Q: The target is the sulfur carrier protein ThiS from Bacillales: MNLIINSDEVLVDDAVSTVADLLSYFELDQKVAIVELNRVILEKSKHADARLANGDVVEIVHFVGGG

The starting antibody Fv is: VH: QVQLVQSGAEVKKPGSSVKVSCKASGGSFIPFNYSWVRQAPGQGLEWMGGIDPNRGTTNYAQKFQGRVTITADESTSTAYMELSSLRSEDTAVYYCARRPIIYIPGLNAFDVWGQGTLVTVSS VL: AIRMTQSPSSVSASVGDRVTITCRASQGISIDLAWYQQKPGRAPKLLISTASSLQSGVPSRFSGGGSGRGFTLTISSLQLEDFATYYCQQNYSTPLTFGQGTKVEIK

Predicted starting complex, target first:
Amino acid sequence: MNLIINSDEVLVDDAVSTVADLLSYFELDQKVAIVELNRVILEKSKHADARLANGDVVEIVHFVGGG
Amino acid sequence: QVQLVQSGAEVKKPGSSVKVSCKASGGSFIPFNYSWVRQAPGQGLEWMGGIDPNRGTTNYAQKFQGRVTITADESTSTAYMELSSLRSEDTAVYYCARRPIIYIPGLNAFDVWGQGTLVTVSS
Amino acid sequence: AIRMTQSPSSVSASVGDRVTITCRASQGISIDLAWYQQKPGRAPKLLISTASSLQSGVPSRFSGGGSGRGFTLTISSLQLEDFATYYCQQNYSTPLTFGQGTKVEIK
Repeated sequence: MNLIINSDEVLVDDAVSTVADLLSYFELDQKVAIVELNRVILEKSKHADARLANGDVVEIVHFVGGG
Repeated sequence: QVQLVQSGAEVKKPGSSVKVSCKASGGSFIPFNYSWVRQAPGQGLEWMGGIDPNRGTTNYAQKFQGRVTITADESTSTAYMELSSLRSEDTAVYYCARRPIIYIPGLNAFDVWGQGTLVTVSS
Repeated sequence: AIRMTQSPSSVSASVGDRVTITCRASQGISIDLAWYQQKPGRAPKLLISTASSLQSGVPSRFSGGGSGRGFTLTISSLQLEDFATYYCQQNYSTPLTFGQGTKVEIK
């Protein structure tokens, strides 16, 4: 599957099917991350149900703060 | 736990080559850049180059262009650095380190480092 | 290549002191600066990415700031485990470059 992630074209493993899978792929599932899928900010509760399609546009921001 | 485990220390003669391995375990391999950074005794850190296994692309510091070759083997989750035409000033600890292949605000840095590999070049 | 200059080169300090290390780039690098801690015989450890983003598991007494060409690392209350050498590093463009290091020593 080809995605556009933070303005880069990236080929991800076919096992990556949801936003939650994508976060795990980049090892972000244990970190605080904000995800925008096709210009819609997704609540964390929706990451597991948000399915990815070829050509989807994803913006990921990671916050590391005071603990 | 993500780990980068490097091959052991080496003693080399001037003019020879060395190849250091860096095996990634406990995490993904492909979505990260693997770079090599060296540190001569009592000196600072020097970036040598890196590889993006996802795209199969390399980038080298000009100082090492023509002497360094960085490769990756996806099937073993291992990056390699080969340095040729060794000289005494190449005596250093060689680290591998990883960063995401994409710019992620808050994560644009080398977050995991190998333990280092001492390469000693002496006659 | 983007030259990174740290100051001071060393500092002698006591437990509980506030320590500030500066890093200056030879050209603008936005916020693409990281700070690493290194103890003798050990690999560098990431403290801060993108100028001010504290890495998970790093104590909150560490903070970073700056943008463009000037950056700081601050340790608000120095602990015994903080005696080490600190490096800044730009991630803006290749070749990636490090500052020369700042050694924080016990007084």

A: All structures and outcomes here are computational predictions, untested by experiment.

Q: Numbering each chain sequentially, what does I to M at heavy position 104 do?

A: It comes out behind the start in the prediction, so the start remains the running best. This CDR-H3 substitution trades a branched hydrophobic side chain for a flexible one, but neither design is placed reliably on the target, so contacts cannot explain the result.

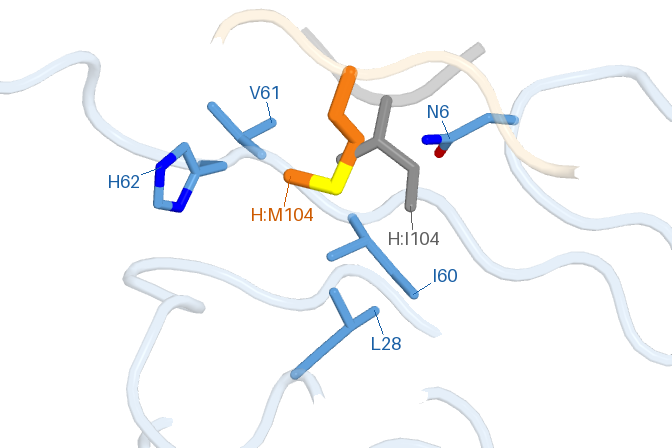
Heavy I to M at position 104 near target N6, L28, I60, V61 and H62, with the old side chain gray, the new one orange and target residues blue. Dashes in these pictures mark polar contacts in a single prediction; some don't hold up in repeat predictions, and the text doesn't count them.

Q: What about F to Y at heavy position 32?

A: That design is inferior by the score and is dropped. Tyrosine adds a hydroxyl to an aromatic ring in CDR-H1, but there is still no trustworthy binding arrangement to interpret.

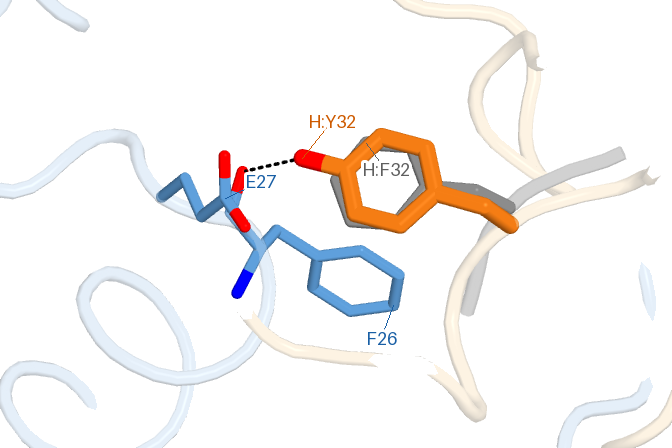
Heavy F to Y at position 32, with target F26 and E27.

Q: And P to A at heavy position 31, with P to L at heavy position 100?

A: The pair comes out ahead in the prediction and becomes the running best. The antibody now has a well-defined placement: heavy A31 in CDR-H1 rests against target Y25 and F26, and heavy L100 in CDR-H3 also meets target F26. Removing the prolines may let the loops fit nonpolar side chains around these aromatic helix residues, though neither substitution can be credited alone.

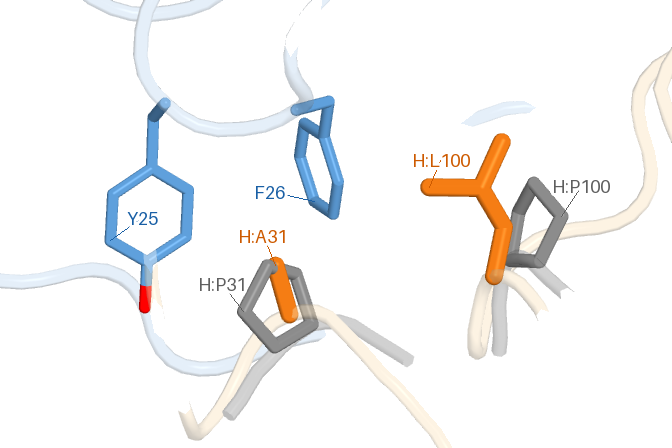
Heavy P to A at position 31 and P to L at position 100, with target Y25 and F26.

Q: How does R to K at heavy position 55 fare?

A: It is predicted to be helpful and is kept. In CDR-H2, the arginine hydrogen bonds to the backbone of target E9. Lysine preserves that bond and adds a salt bridge to target D8. Both side chains are positive, so the shorter lysine probably positions its charge better against this acidic strand.

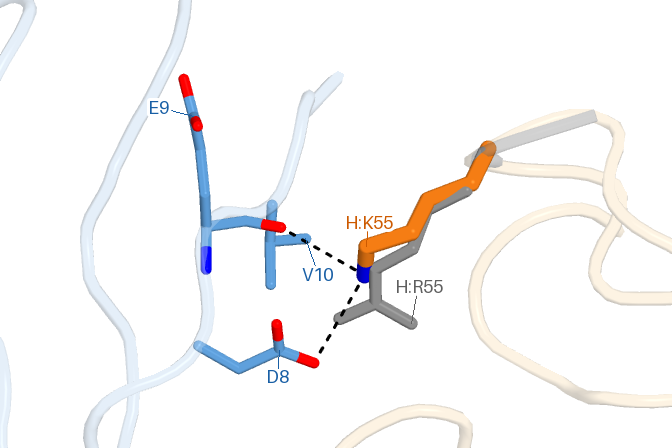
Heavy R to K at position 55, with target D8, E9 and V10.

Q: What happens with R to L at heavy position 98?

A: The design is less likely to bind, by the model, so arginine stays. Heavy R98 in CDR-H3 forms a salt bridge with target E27, whereas uncharged leucine finds no lasting partner. Heavy S28 also loses its hydrogen bond to the backbone of target Y25, and heavy I30 its packing against that residue, suggesting that the charge pair helps seat CDR-H1.

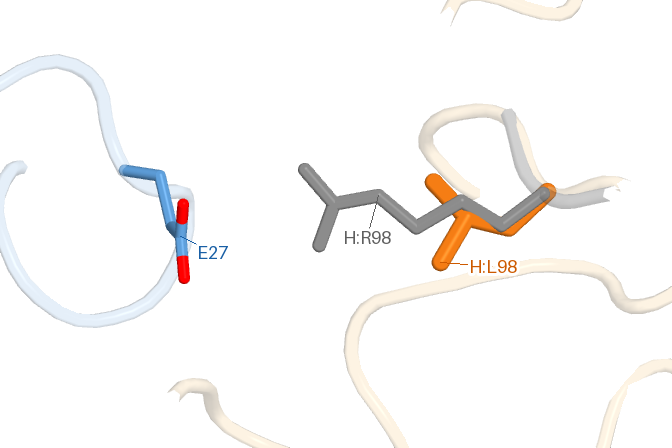
Heavy R to L at position 98, with target E27.

Q: What about S to Y at heavy position 28, with K to W at heavy position 55?

A: This design falls far behind in the prediction and is discarded. Heavy S28 lies against target Y25, hydrogen bonds to its backbone, and bonds through its own backbone to target E27. Tyrosine retains only the packing. Heavy W55 spreads over target E9, V10 and L11, giving up lysine's salt bridge and hydrogen bond. Aromatic bulk seems a poor replacement for these polar links, though each substitution's share is unknown.

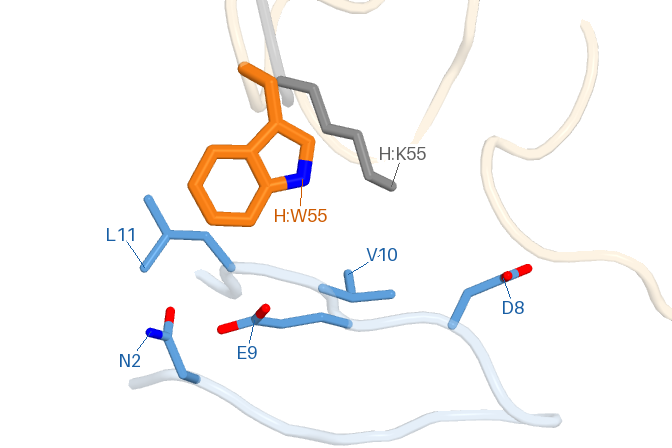
Heavy K to W at position 55, with target N2, D8, E9, V10 and L11.

Q: And I to P at heavy position 30?

A: It is superior by the score and joins the running best. Both isoleucine and proline sit against target Y25 from CDR-H1, so the contacts do not explain the gain.

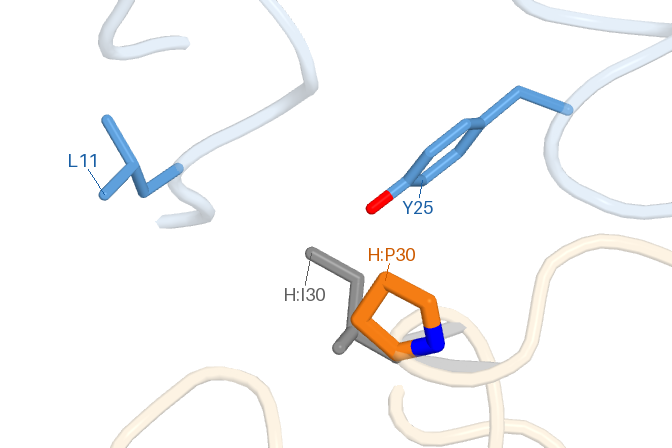
Heavy I to P at position 30, with target L11 and Y25.

Q: How about G to L at heavy position 27, with K to L at heavy position 55?

A: Together they are predicted to be harmful, and neither is kept. Heavy position 27 only grazes target E27 either way. Heavy L55 loses the salt bridge to target D8 and the hydrogen bond to target E9, while heavy I102 gains contact with target V10. Losing the charge is a plausible cause, but the pairing leaves that uncertain.

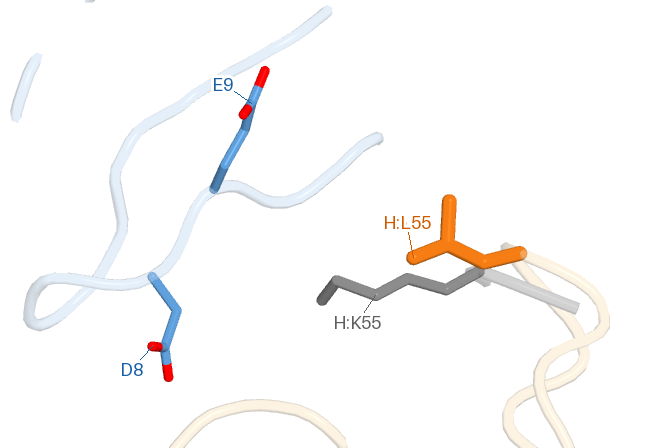
Heavy K to L at position 55, with target D8 and E9.

Q: What comes of A to G at heavy position 31, with L to F at heavy position 107?

A: The design is inferior by the score, leaving the running best unchanged. Without alanine's methyl group, heavy G31 hardly reaches target Y25 and F26. Heavy F107 in CDR-H3 keeps leucine's contacts with target K31 and H62 and adds target L28. Heavy F32 also picks up target F26, but heavy K55 loses its salt bridge. The added packing apparently fails to offset the losses.

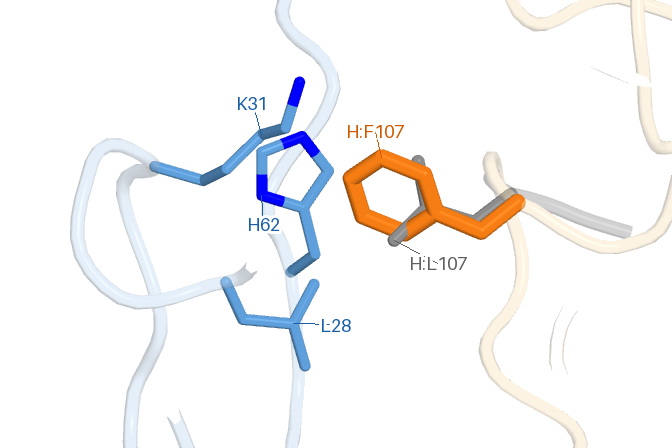
Heavy L to F at position 107, with target L28, K31 and H62.

Q: And D to T at heavy position 52, with P to T at heavy position 105?

A: This design is more likely to bind, by the model, and both substitutions carry forward. Before and after, heavy position 52 in CDR-H2 has no persistent target contact, and heavy position 105 in CDR-H3 only brushes target H62. The contacts reveal neither the reason nor which substitution matters.

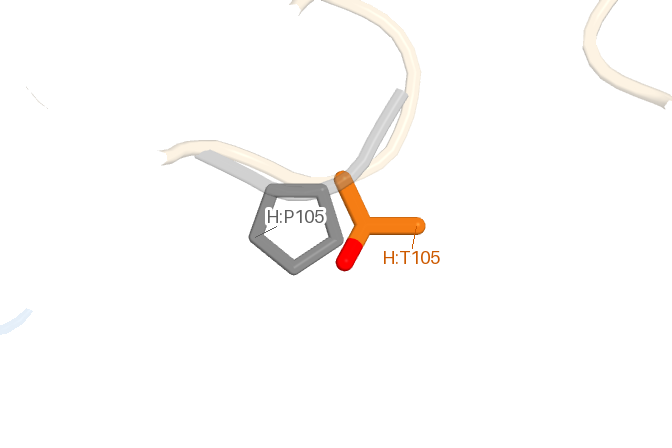
Heavy P to T at position 105, with no target residue near enough to draw.

Q: What about S to F at heavy position 28, with S to G at light position 53?

A: The pair comes out behind in the prediction and is set aside. Heavy F28 leans on target S24 and Y25 but lacks serine's hydrogen bonds. Heavy P30 loses contact with target Y25, and heavy D111 comes close to target E27, a potentially repulsive pairing. In CDR-L2, light G53 gives up most of serine's contact with target V64. Either substitution could contribute.

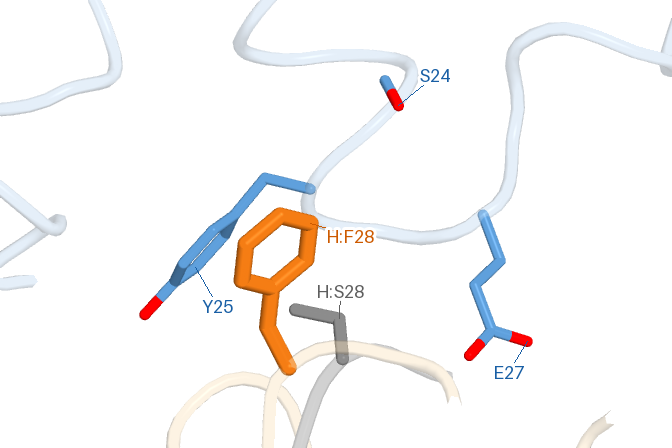
Heavy S to F at position 28, with target S24, Y25 and E27.

Q: How do L to Y at heavy position 100 and L to F at light position 54 fare?

A: They are far inferior by the score, and both leucines stay. Heavy Y100 still meets target F26 and adds a hydrogen bond to its backbone. Light F54 rests on target G66, whereas leucine only skims target V64. However, heavy I104 loses contact with target I60. The larger rings may shift the fit of CDR-H3 at a cost that the new contacts cannot repay.

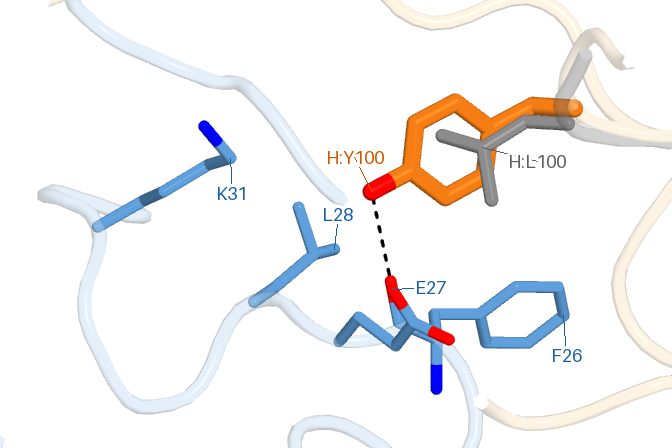
Heavy L to Y at position 100, with target F26, E27, L28 and K31.

Q: What does S to F at heavy position 28 do alone?

A: It is predicted to be harmful, so serine remains. Phenylalanine again lies against target S24 and Y25, the hydrogen bonds to target Y25 and E27 disappear, and heavy P30 parts from target Y25. This substitution is enough to cause a decline, probably because the site suits a small hydrogen-bonding residue.

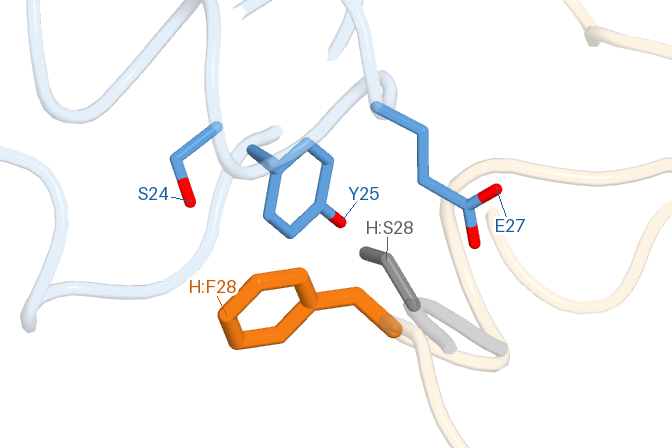
Heavy S to F at position 28, with target S24, Y25 and E27.

Q: And P to S at heavy position 30, with S to G at light position 53?

A: The design is about level by the score, and the running best stands. Heavy S30 replaces proline's packing against target Y25 with a hydrogen bond to it, which may be an even exchange. Light G53 retains only a faint contact with target V64.

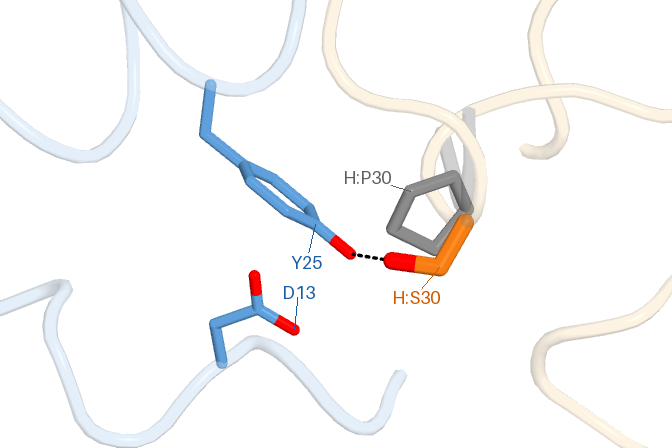
Heavy P to S at position 30, with target D13 and Y25.

Q: What happens with I to K at heavy position 104?

A: By the model, this design is far less likely to bind, and it is dropped. Heavy I104 nestles against target L28, I60 and H62, whereas with lysine the antibody has no reliable placement at all. Burying a charge in this largely hydrophobic patch is probably costly.

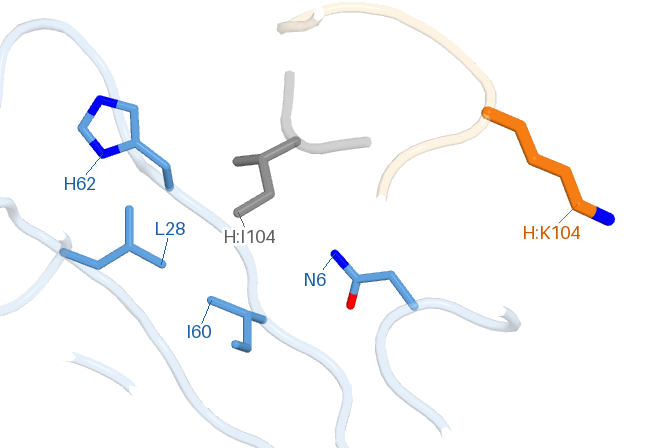
Heavy I to K at position 104, laid onto the earlier design's pose, with target N6, L28, I60 and H62.

Q: How does F to Y at heavy position 32 fare in the current running best?

A: It comes out far behind in the prediction, so phenylalanine stays. Both rings lie against target E27, and tyrosine adds a hydrogen bond to it, but heavy I104 loses contact with target I60. Accommodating the hydroxyl may disturb hydrophobic packing elsewhere.

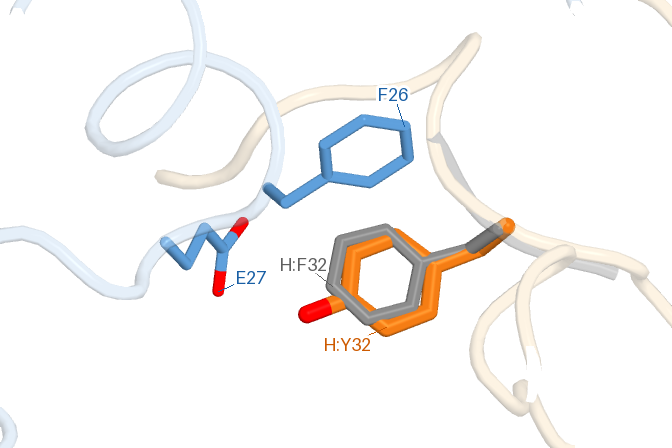
Heavy F to Y at position 32, with target F26 and E27.

Q: And S to G at light position 53 alone?

A: It is predicted to be harmless but brings no gain, so it is not adopted. Most of the contact with target V64 goes with the serine side chain, suggesting that this contact contributes little.

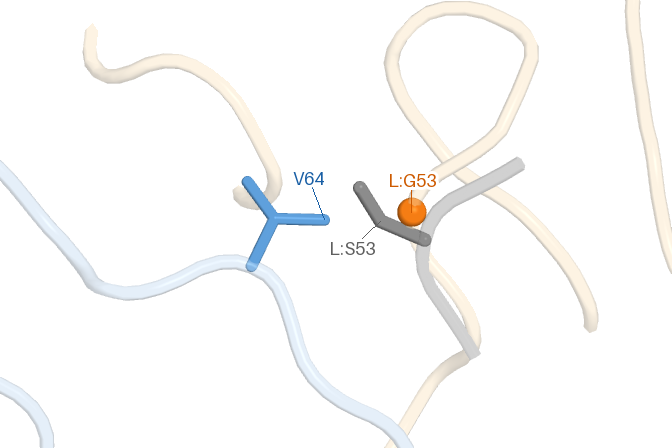
Light S to G at position 53, with target V64.

Q: Which design is best overall?

A: The best, far superior to the start by the score, is: VH: QVQLVQSGAEVKKPGSSVKVSCKASGGSFPAFNYSWVRQAPGQGLEWMGGITPNKGTTNYAQKFQGRVTITADESTSTAYMELSSLRSEDTAVYYCARRLIIYITGLNAFDVWGQGTLVTVSS VL: AIRMTQSPSSVSASVGDRVTITCRASQGISIDLAWYQQKPGRAPKLLISTASSLQSGVPSRFSGGGSGRGFTLTISSLQLEDFATYYCQQNYSTPLTFGQGTKVEIK

Its heavy chain carries I to P at position 30, P to A at 31, D to T at 52, R to K at 55, P to L at 100 and P to T at 105. The light chain is unchanged, and the interface is predicted with confidence.

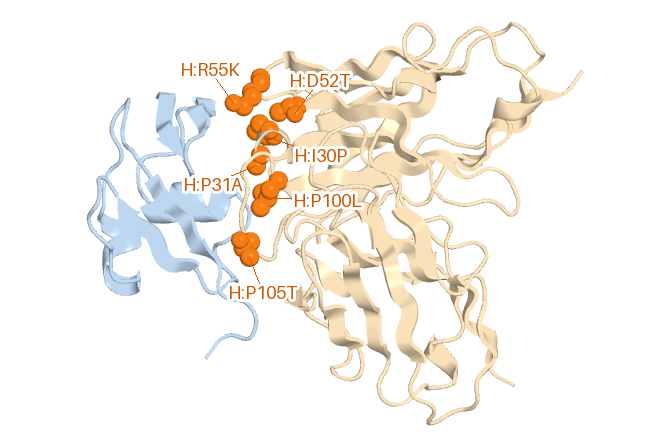
The final complex, with the target pale blue, the binder pale orange and side chains that differ from the start as orange spheres.

Q: What does this target want from a binder?

A: The predictions favor a mostly heavy-chain interface around target Y25 and F26. Compact residues suit heavy positions 28, 30 and 31: a hydrogen-bonding serine, proline or apparently serine, and alanine, respectively. Aliphatic heavy L100, I101 and I102 cover target F26, while heavy I104 meets target L28, I60 and H62, and heavy L107 meets target K31 and H62.

Around that core, they favor positive charges, pairing heavy K55 with target D8 and heavy R98 with target E27. Hydrogen bonds also join heavy N54 to the backbone of target L11, and the backbone of heavy Y103 to target N6.

They disfavor lysine at heavy position 104, bulky rings at heavy 28, tyrosine at heavy 32, and designs lacking the positive charge at heavy 55 or 98. A new hydrogen bond appears to be a poor trade when heavy I104 loses its hold on target I60.